The surface treated here mixes its chemistry within a small area. A strand offers greasy side chains and exposed backbone, while arginines and acidic residues sit close by. A binder has to cover the greasy part, satisfy the backbone, and place each charge beside its opposite. The target is the protein TusB from Enterobacterales; the binder is an antibody Fv, with a heavy chain (H:) and a light chain (L:).

Target sequence: MLHTLRHSPFQCDFSALLRMLGPDDDLLMLEDGVIAALSATESLRALQASGAALFALGDDLVARGLSRYIPVEIRLVDYNGFVALAVKNPQQMVW

Starting design: VH: QVHLVQSGAEVKEPGSSVTVSCKASGGISSHDVISWVRQAPGQGLEWMGGIIPVYGTATSAQRFQGRVTFTADESTTTVYMDLSSLRSDDTAVYYCARARLVIFDPGYKFRNRPLISWGQGTLVTVSS VL: EIVMTQSPATLSLSSGERATLSCRASRSVDDDLAWYQQKPGQAPRLLIYDASTLLTGFSARFAGSGSGTEFTLTISSLQSEDSAIYYCQQYEDGSPTTFGQGTKVEIK

Structure prediction before any mutation:
């Protein structure tokens, strides 16, 4: 399943997202959701523990000046990468 | 997870050319750089250059300028290294490796970054 | 060109000992320093980047420290699977990236 996180972990039901995430899922962080990927945060540690594949929309990081603070393990994608994730996953959930 | 899969080993004559391919499973984005690093037998690592595949922008280390070319085919998610005028001291394992493109400016200069994931390597042997 | 010098060339230790590997830059690279582990017949693996950030999947026995010109990789309790060659790499903006010549770590 593709999960898209558009909201900061402080502005959505992040614990519900964490309960839904598993090793066969893809998570794309975009818009303010990219804040969940910041290095040395509890939100990042929790996402890494889920076993899901973690992605962030690189343009949203650049727009927020956050690119340097994202661990190298997070794959940065562009809009074509977002479309590819949506095609790969027959089901999608928005947060 | 991005996996880089390289073409098989090659044996070449001096003066010839070689092409090594590097296919990125999971795709290539505008935020990816593919760098090339070689390792002669029993020796350390030597950076050769790299390419931003989505933009086709390449740079090479000065010692390889004129002999190495990097190209990309986005439709197959594959990057190529072409090395010409081969000599016996070009015998090495050739690696492709993925880095993150963090900074892009209008006058773009290729920036070196930690090499996050590596291909399995391609042995190129140049016989005497 | 920034020259990276690693020491020692070979480090032979018993299992459970603390390994200390040094990497020195000919001029400041700030914290733009990575460490790679390479086992025989394998590609290098990124171990540490930005001098001290350990990649997910490596044991907390590995630690990187330093900034500027002096950097250290420490393995707190050496295990048999840690036997490898370790390379440092600088990626300071404005200079071509360079690697140290490597430190071979082996178990007695």
């Amino acid at each position: 399943m593709l999960h898209t996180l558009r909201h900061s972990p402080f502005q959505c039901d992040f614990s519900a997202l964490l309960r839904m995430l598993g090793p066969d899922d893809d998570l794309l962080m975009l818009e303010d959701g990219v804040i969940a990927a910041l290095s040395a945060t509890e939100s990042l540690r929790a996402l890494q523990a889920s076993g899901a594949a973690l992605f962030a929309l690189g343009d949203d990081l650049v727009a927020r000046g956050l690119s340097r603070y994202i661990p190298v393990e997070i794959r940065l994608v562009d809009y074509n990468g977002f479309v590819a994730l949506a095609v790969k996953n027959p089901q999608q959930m928005v947060w | 997870q991005v996996h880089l899969v390289q073409s098989g080993a090659e044996v070449k004559e001096p003066g010839s050319s070689v092409t090594v391919s590097c296919k990125a499973s999971g795709g290539i984005s505008s935020h990816d750089v593919i760098s090339w690093v070689r390792q002669a037998p029993g020796q350390g690592l030597e950076w050769m250059g790299g390419i931003i595949p989505v933009y086709g922008t390449a740079t090479s280390a000065q010692r390889f300028q004129g002999r190495v070319t990097f190209t990309a085919d986005e439709s197959t998610t594959t990057v190529y290294m072409d090395l010409s005028s081969l000599r016996s001291d070009d015998t090495a394992v050739y690696y492709c490796a993925r880095a993150r493109l963090v900074i892009f400016d209008p006058g773009y200069k290729f920036r070196n970054r930690p090499l996050i994931s590596w291909g399995q390597g391609t042995l190129v042997t140049v016989s005497s | 060109e920034i020259v990276m010098t690693q020491s020692p060339a070979t480090l032979s230790l018993s299992s459970g000992e603390r390994a200390t590997l040094s990497c020195r830059a000919s001029r400041s690279v700030d914290d733009d320093l990575a460490w790679y582990q390479q086992k025989p017949g394998q590609a290098p693996r990124l171990l540490i980047y930005d001098a001290s950030t350990l990649l997910t999947g490596f044991s907390a026995r590995f630690a990187g420290s330093g900034s500027g010109t002096e950097f250290t990789l420490t393995i707190s309790s050496l295990q048999s699977e840690d036997s490898a060659i370790y390379y440092c790499q600088q990626y300071e903006d404005g200079s071509p990236t360079t690697f140290g010549q490597g430190t071979k770590v082996e178990i007695k």

Residues are numbered sequentially along each chain. All structures and outcomes here are computed, not measured: each effect comes from comparing a structure prediction model's interface scores for two designs.

On the target, Arg75, Leu76, Val77 and Asp78 form the strand side of the site. Ser67 to Ile74 supply loop and strand positions, and Gly58, Asp59 and Val62 lie on a helix. In the starting design, CDR-H1 runs along the strand, CDR-H3 reaches the loops, and the light chain covers target Val72 and Glu73. This design is the first reference.

## Candidate 1: H:S29G and H:R100K

H:Ser29, in CDR-H1, hydrogen-bonds to the backbone of target Leu76 and packs against target Val77. H:Arg100, in CDR-H3, hydrogen-bonds to the backbone of target Ile70, Pro71 and Ile74 and lies against Leu76. The double mutation is scored against the reference, and its predicted binding is judged far worse. The reference stays. The model settles on no reliable placement, so there are no new contacts to read. One plausible factor is that glycine has no side chain to replace the serine's contacts.

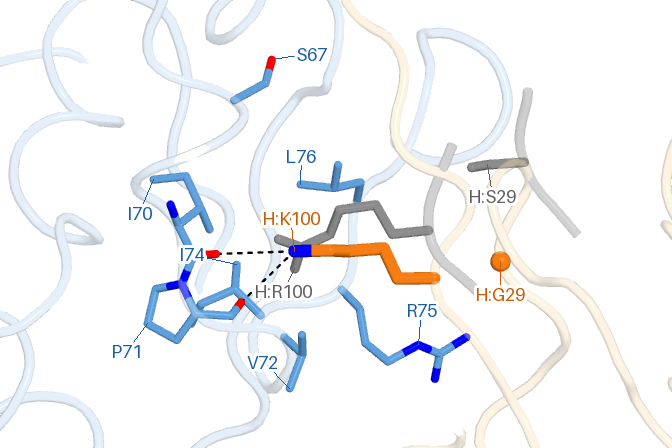
H:S29G and H:R100K near target Val72, Ile74, Arg75 and Leu76, with the old side chains in gray, the new ones in orange and the target's residues in blue. In every panel, a dashed line is a polar contact in that particular model; the text goes by what most predictions agree on, which may be fewer bonds.

## Candidate 2: H:R100Q and H:I103D

The same H:Arg100 is changed again, now together with H:Ile103, a CDR-H3 residue that only grazes target Arg68. Relative to the reference, the pair is predicted to strengthen the association with the target. It becomes the new reference. H:Gln100 hydrogen-bonds to the backbone of target Val72, Ile74 and Leu76 and still packs on Leu76; H:Asp103 merely skims Val62. Glutamine probably helps by staying polar without placing a positive charge near target Arg75, but the two mutations are not separated.

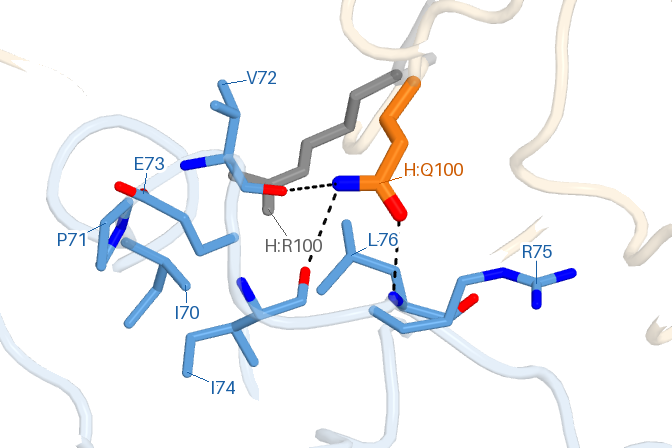
H:R100Q beside target Val72, Ile74, Arg75 and Leu76.

## Candidate 3: H:H31N and L:L55A

H:His31, in CDR-H1, packs against target Gly58, Leu76 and Val77. L:Leu55, in CDR-L2, lightly touches Val72 and Glu73. The combination is predicted to be strongly unfavorable for binding, and the reference is kept. H:Asn31 retains only a slight touch on Leu76, L:Ala55 only one on Glu73, and H:Ser29 loses its hydrogen bond to the Leu76 backbone. Both new side chains are smaller, which likely leaves the surface less well covered.

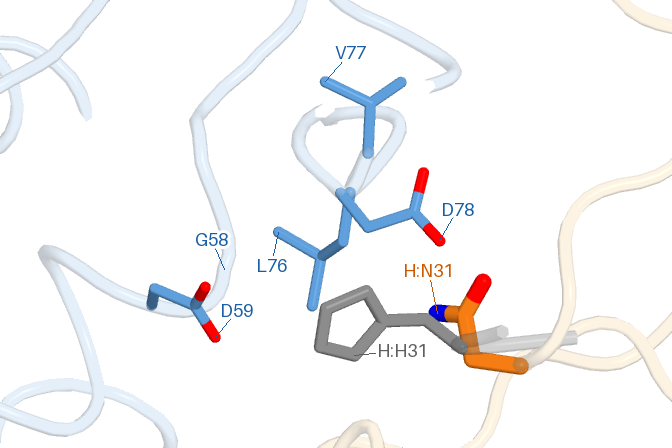
H:H31N near target Gly58, Asp59, Leu76, Val77 and Asp78.

## Candidate 4: H:I28D and H:D103A

H:Ile28, in CDR-H1, lies at the fringe of target Arg75, and H:Asp103 at the fringe of Val62. The short version for this pair: likely much worse binding. The reference does not change. The whole predicted pose moves. H:Asp28 makes a backbone hydrogen bond to Arg75 and H:Ala103 packs on Gly58, while H:Gly27, H:Ser29 and H:Ser30 each lose a hydrogen bond. Other hydrogen bonds appear, so the contact list alone does not explain so large a drop.

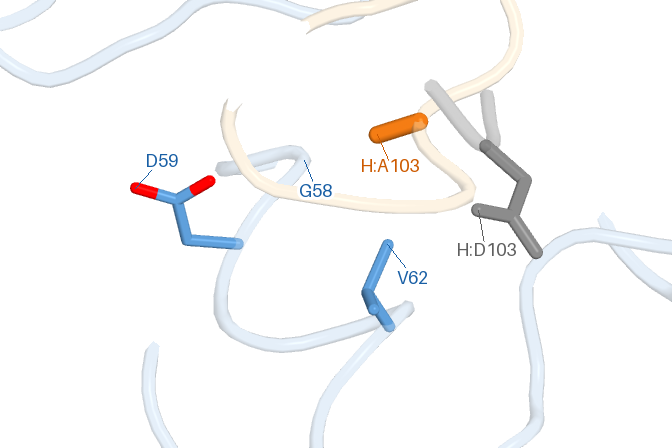
H:D103A near target Gly58, Asp59 and Val62.

## Candidate 5: H:H31S and H:Q100N

H:His31 packs on target Gly58, Leu76 and Val77, and H:Gln100 bonds to the backbone of Val72, Ile74 and Leu76. Scored against the reference, this candidate is judged a far worse binder by prediction, and the reference holds. H:Ser31 packs on Leu76 alone, and H:Asn100 is left with faint touches where glutamine had hydrogen bonds. Both replacements are shorter, so lost reach is a reasonable inference.

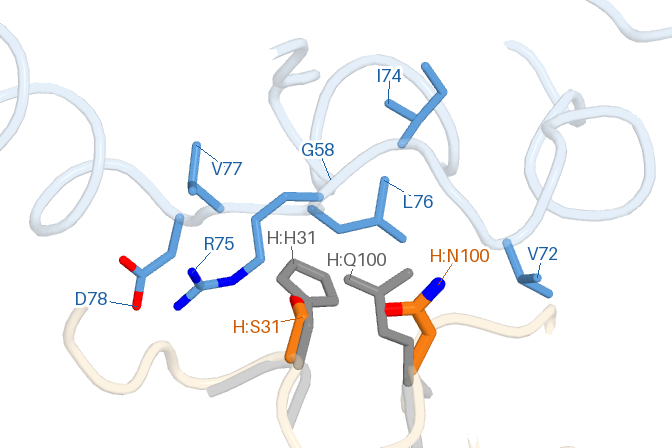
H:H31S and H:Q100N along target Ile74, Arg75, Leu76, Val77 and Asp78.

## Candidate 6: H:I116T and L:T56V

H:Ile116, late in CDR-H3, packs on target Val72. L:Thr56, in CDR-L2, hydrogen-bonds through its side chain to Gln48 and Glu73, and through its backbone to Glu73. Relative to the reference, the pair is predicted to weaken the association with the target, so the reference remains. H:Thr116 still packs on Val72. L:Val56 keeps the backbone bond but not the side-chain ones, as expected for a side chain with no polar group. That loss may matter, though H:I116T could contribute too.

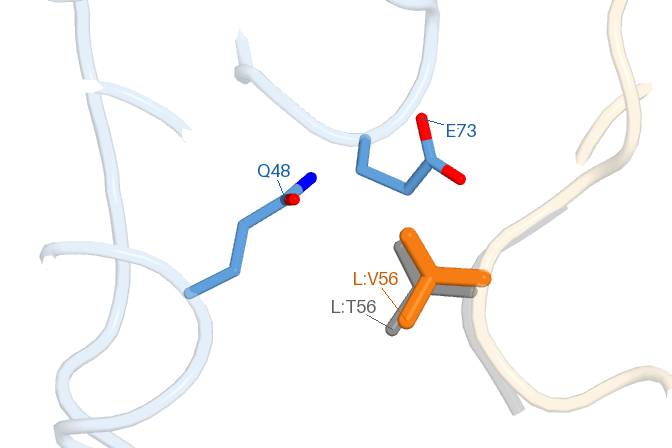
L:T56V beside target Gln48 and Glu73.

## Candidate 7: H:H31N and H:Q100N

Two mutations seen earlier with other partners now meet. In the reference, H:His31 packs on target Gly58, Leu76 and Val77, and H:Gln100 holds the backbone of Val72, Ile74 and Leu76. The pair is predicted to be unfavorable for binding, and the reference stands. H:Asn31 gains a hydrogen bond to the Asp78 backbone but packs only on Leu76. H:Asn100 keeps its bonds to Val72 and Ile74 and loses the one to Leu76. The shorter side chains plausibly give up more than the new bond returns.

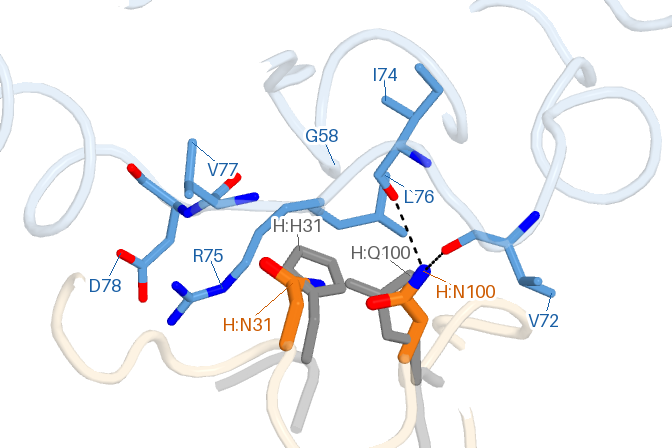
H:H31N and H:Q100N near target Val72, Ile74, Leu76, Val77 and Asp78.

## Candidate 8: L:Y49L and L:L55V

L:Tyr49 is a framework residue, yet it packs on target Val72 and hydrogen-bonds to its backbone. L:Leu55 brushes Val72 and Glu73. The short version for this pair: likely far worse binding. The reference is unchanged. No dependable pose emerges, so new contacts cannot be described. Leucine is greasy but cannot form the tyrosine's hydrogen bond, which may be part of the cost.

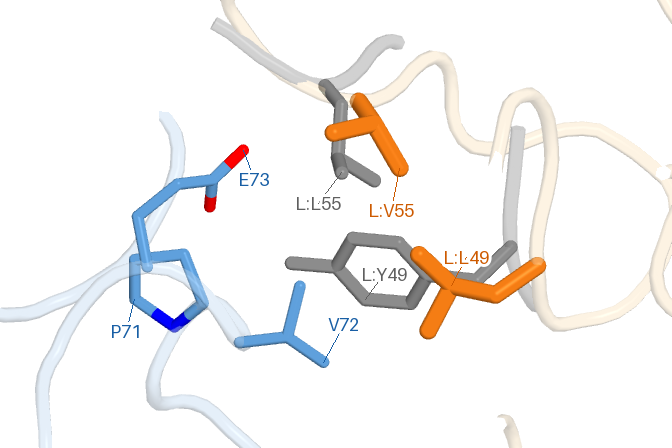
L:Y49L and L:L55V near target Pro71, Val72 and Glu73.

## Candidate 9: H:Q100I and H:I116M

H:Gln100 bonds to the backbone of target Val72, Ile74 and Leu76, while H:Ile116 packs on Val72. The candidate is scored against the reference, and its binding is predicted to be far worse. The reference is retained. The model again offers no trustworthy arrangement. Isoleucine has no polar side-chain group to serve the backbone that glutamine serves, a likely though not isolated problem.

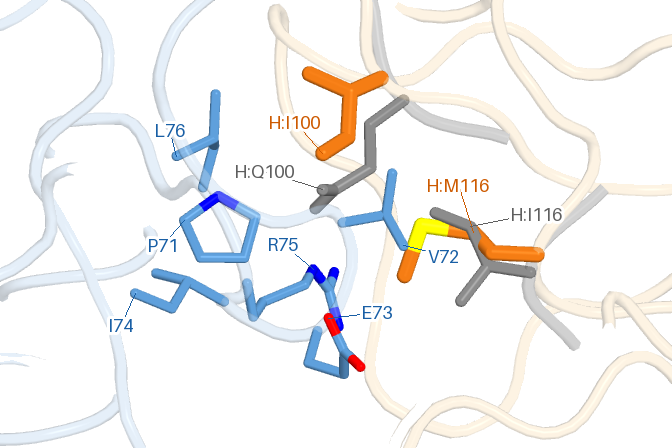
H:Q100I and H:I116M near target Val72, Glu73, Ile74, Arg75 and Leu76.

## Candidate 10: H:D32Y and L:L55K

H:Asp32, in CDR-H1, forms a salt bridge with target Arg75. L:Leu55 sits lightly by Val72 and Glu73. Relative to the reference, the pair is predicted to weaken the association greatly, and the reference carries on. The predicted placement is too uncertain to list contacts. Tyrosine carries no negative charge to pair with Arg75, which may contribute. A lysine near Glu73 does not rescue the combination.

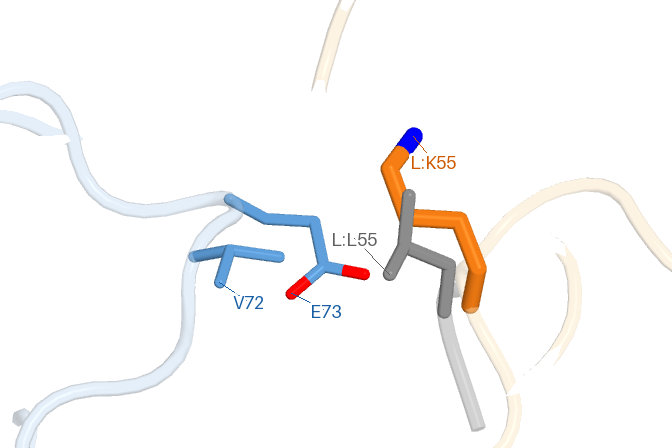
L:L55K beside target Val72 and Glu73.

## Candidate 11: H:Q100Y and H:V102Q

H:Gln100 makes its backbone hydrogen bonds, and H:Val102, also in CDR-H3, packs on target Ser67 and Leu76. The pair is predicted to be unfavorable for binding, so the reference is not replaced. H:Tyr100 packs on Ile74 and Arg75 but makes none of glutamine's hydrogen bonds. H:Gln102 bonds to the Ile70 backbone with its side chain and to Ser67 with its own backbone. The lost bonds at position 100 are a plausible cost.

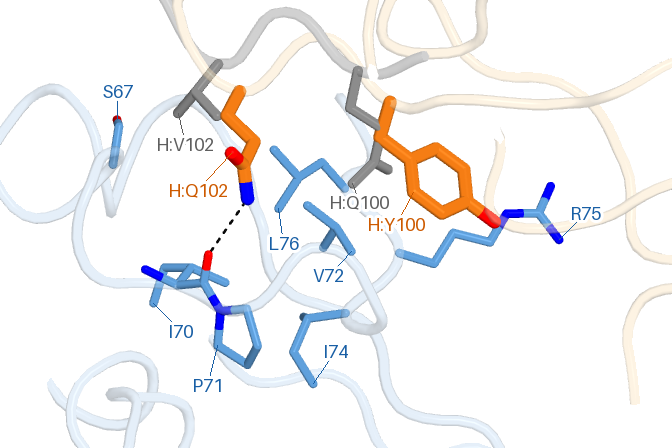
H:Q100Y and H:V102Q near target Ser67, Ile70, Ile74, Arg75 and Leu76.

## Candidate 12: L:Y49R and L:T56A

L:Tyr49 packs on target Val72 and bonds to its backbone; L:Thr56 hydrogen-bonds to Gln48 and Glu73. The short version for this pair: likely far worse binding. The reference stays in place. The model gives no firm pose. Arginine lacks the aromatic ring and alanine lacks the hydroxyl, so both mutations remove something the reference uses, and their shares cannot be divided.

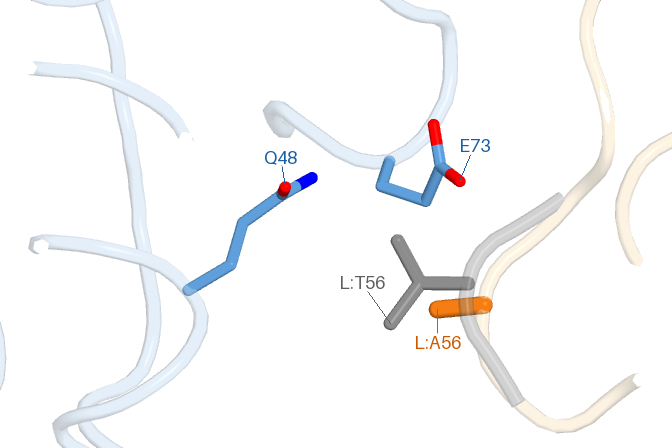
L:T56A by target Gln48 and Glu73, with the variant laid onto the earlier design's pose.

## Candidate 13: L:Y49H and L:L55Y

L:Tyr49 has the same two contacts with target Val72, and L:Leu55 only grazes Val72 and Glu73. Scored against the reference, the candidate is predicted to bind worse, and the reference persists. L:His49 still packs on Val72 without the hydrogen bond. L:Tyr55 packs on Val72 and Glu73, but L:Thr56 loses its side-chain bonds to Gln48 and Glu73. Added packing apparently does not repay the lost polar contacts.

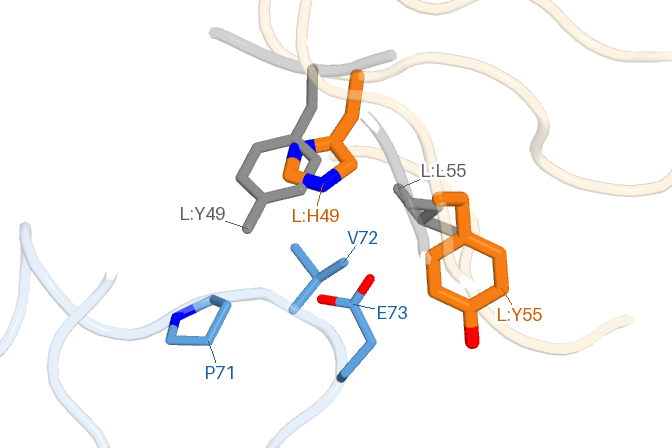
L:Y49H and L:L55Y near target Pro71, Val72 and Glu73.

## Candidate 14: H:H31Q and L:Y49D

H:His31 packs on target Gly58, Leu76 and Val77; L:Tyr49 packs on and bonds to Val72. Relative to the reference, the pair is predicted to weaken the association by a wide margin. The reference is kept. No credible pose is available. Both mutations remove an aromatic ring from a packed position, which likely hurts.

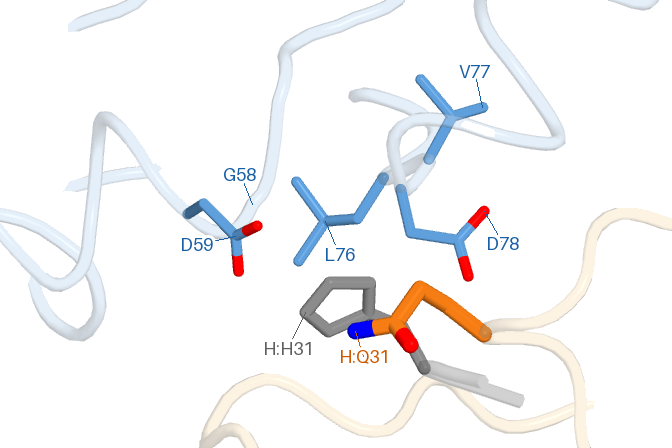
H:H31Q near target Gly58, Asp59, Leu76, Val77 and Asp78.

## Candidate 15: H:S30R and L:L55F

H:Ser30, in CDR-H1, hydrogen-bonds to target Asp78 through both backbone and side chain. L:Leu55 lightly touches Val72 and Glu73. The pair is predicted to be about neutral for binding, and the reference is not updated. H:Arg30 forms a salt bridge with Asp59, and L:Phe55 packs on Val72 and Glu73. Meanwhile L:Thr56 loses its side-chain bonds to Gln48 and Glu73. Gains and losses may roughly cancel.

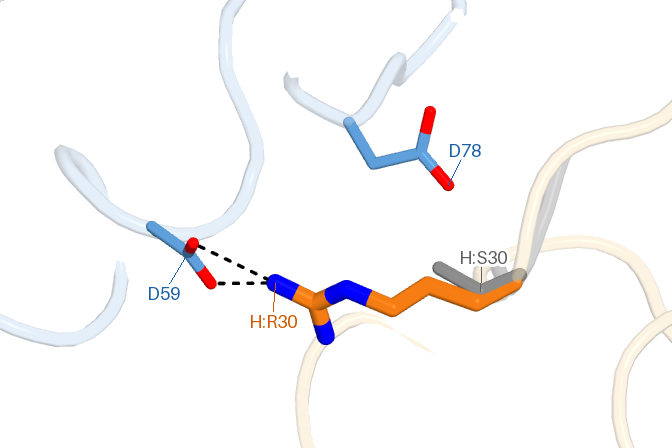
H:S30R between target Asp59 and Asp78.

## Candidate 16: H:H31Y and L:L55I

H:His31 packs on target Gly58, Leu76 and Val77, and L:Leu55 makes its usual light touch. The short version for this pair: likely better binding. It becomes the new reference. H:Tyr31 keeps all the histidine's packing, adds Asp78, and hydrogen-bonds to both the side chain and backbone of Asp59. L:Ile55 touches the target as lightly as leucine did. A larger aromatic ring with a polar hydroxyl suits this mixed spot, although the light-chain mutation is not tested separately.

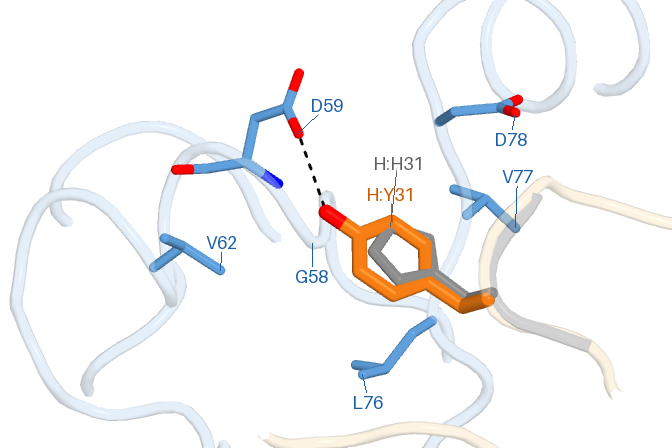
H:H31Y near target Gly58, Asp59, Leu76, Val77 and Asp78.

## Candidate 17: H:D103E and H:I116Y

H:Asp103 is at the edge of contact with target Arg68, and H:Ile116 packs on Val72. Scored against the reference, the candidate's predicted binding is judged about equivalent, so the reference stays. H:Glu103 has no lasting contact. H:Tyr116 packs on Val72 and Glu73, while H:Gln100 exchanges its bond to the Leu76 backbone for one to Pro71. Wider packing at 116 may be offset by such changes elsewhere.

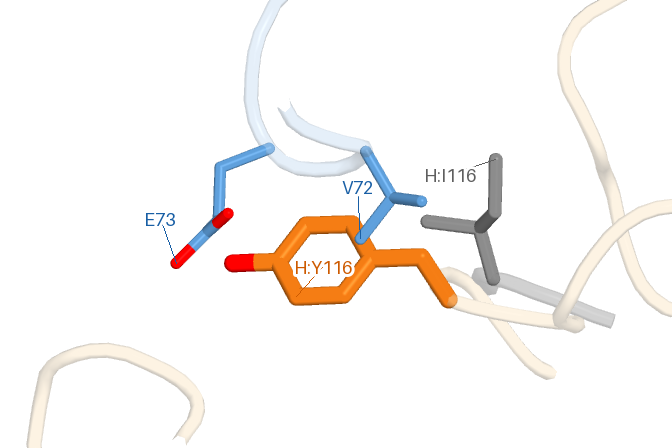
H:I116Y beside target Val72 and Glu73.

## Candidate 18: H:V102L and H:F104P

H:Val102 packs on target Ser67 and forms a backbone hydrogen bond to it; H:Phe104, further along CDR-H3, has no stable contact. The pair is predicted to be favorable for binding and becomes the reference. H:Leu102 keeps both contacts and also packs on Arg68, while H:Asp103 now packs on Val62. Leucine's larger greasy side chain probably extends the coverage. H:Pro104 still touches nothing consistently, so the contacts do not reveal its share.

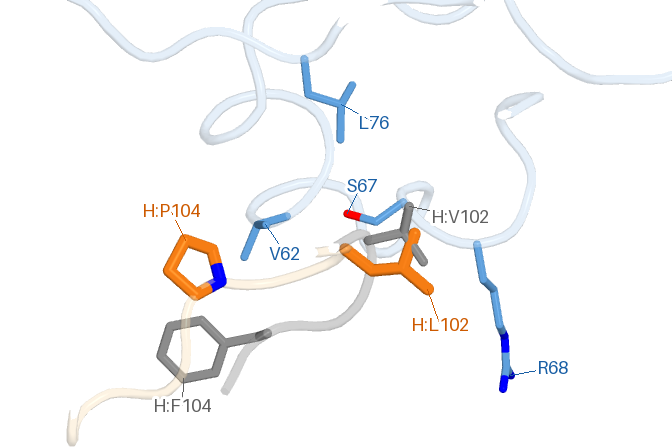
H:V102L and H:F104P near target Val62, Ser67, Arg68 and Leu76.

## The final design

The last reference is the overall best, with predicted binding far better than the starting design's. It carries H:H31Y, H:R100Q, H:V102L, H:I103D, H:F104P and L:L55I.

Final design: VH: QVHLVQSGAEVKEPGSSVTVSCKASGGISSYDVISWVRQAPGQGLEWMGGIIPVYGTATSAQRFQGRVTFTADESTTTVYMDLSSLRSDDTAVYYCARAQLLDPDPGYKFRNRPLISWGQGTLVTVSS VL: EIVMTQSPATLSLSSGERATLSCRASRSVDDDLAWYQQKPGQAPRLLIYDASTLITGFSARFAGSGSGTEFTLTISSLQSEDSAIYYCQQYEDGSPTTFGQGTKVEIK

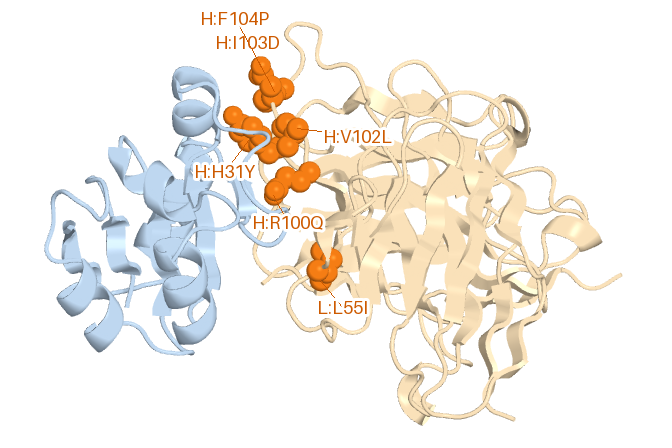
The whole final complex, with the target in pale blue, the binder in pale orange, and the side chains that differ from the start as orange spheres.

## What this target wants from a binder

The predictions favor a large aromatic side chain with a hydroxyl at H:31, where tyrosine covers target Gly58, Leu76 and Val77 and bonds to Asp59. Asparagine, serine and glutamine there all belong to losing pairs. At H:100 they favor glutamine, which is uncharged and long enough to bond to the strand's backbone. Lysine, asparagine, isoleucine and tyrosine all appear in weaker candidates.

Around these, the predictions support keeping an acid at H:32 opposite target Arg75, serine at H:29, tyrosine at L:49 on Val72, and threonine at L:56 near Gln48 and Glu73. Every replacement tried at these positions comes with a loss, though always alongside a second mutation. At H:102, a greasy side chain looks preferable to a polar one, and leucine is in the best design. H:116 accepts isoleucine or tyrosine with similar predicted results, while the pairs containing threonine or methionine do worse.

L:55 gives no clear rule: its contacts are slight, and its outcomes vary with its partners. The main things to avoid are shortening the side chains at H:31 and H:100, removing the polar groups that reach the target's backbone, and giving up the acid that faces Arg75. Extra packing is no substitute when it costs those hydrogen bonds.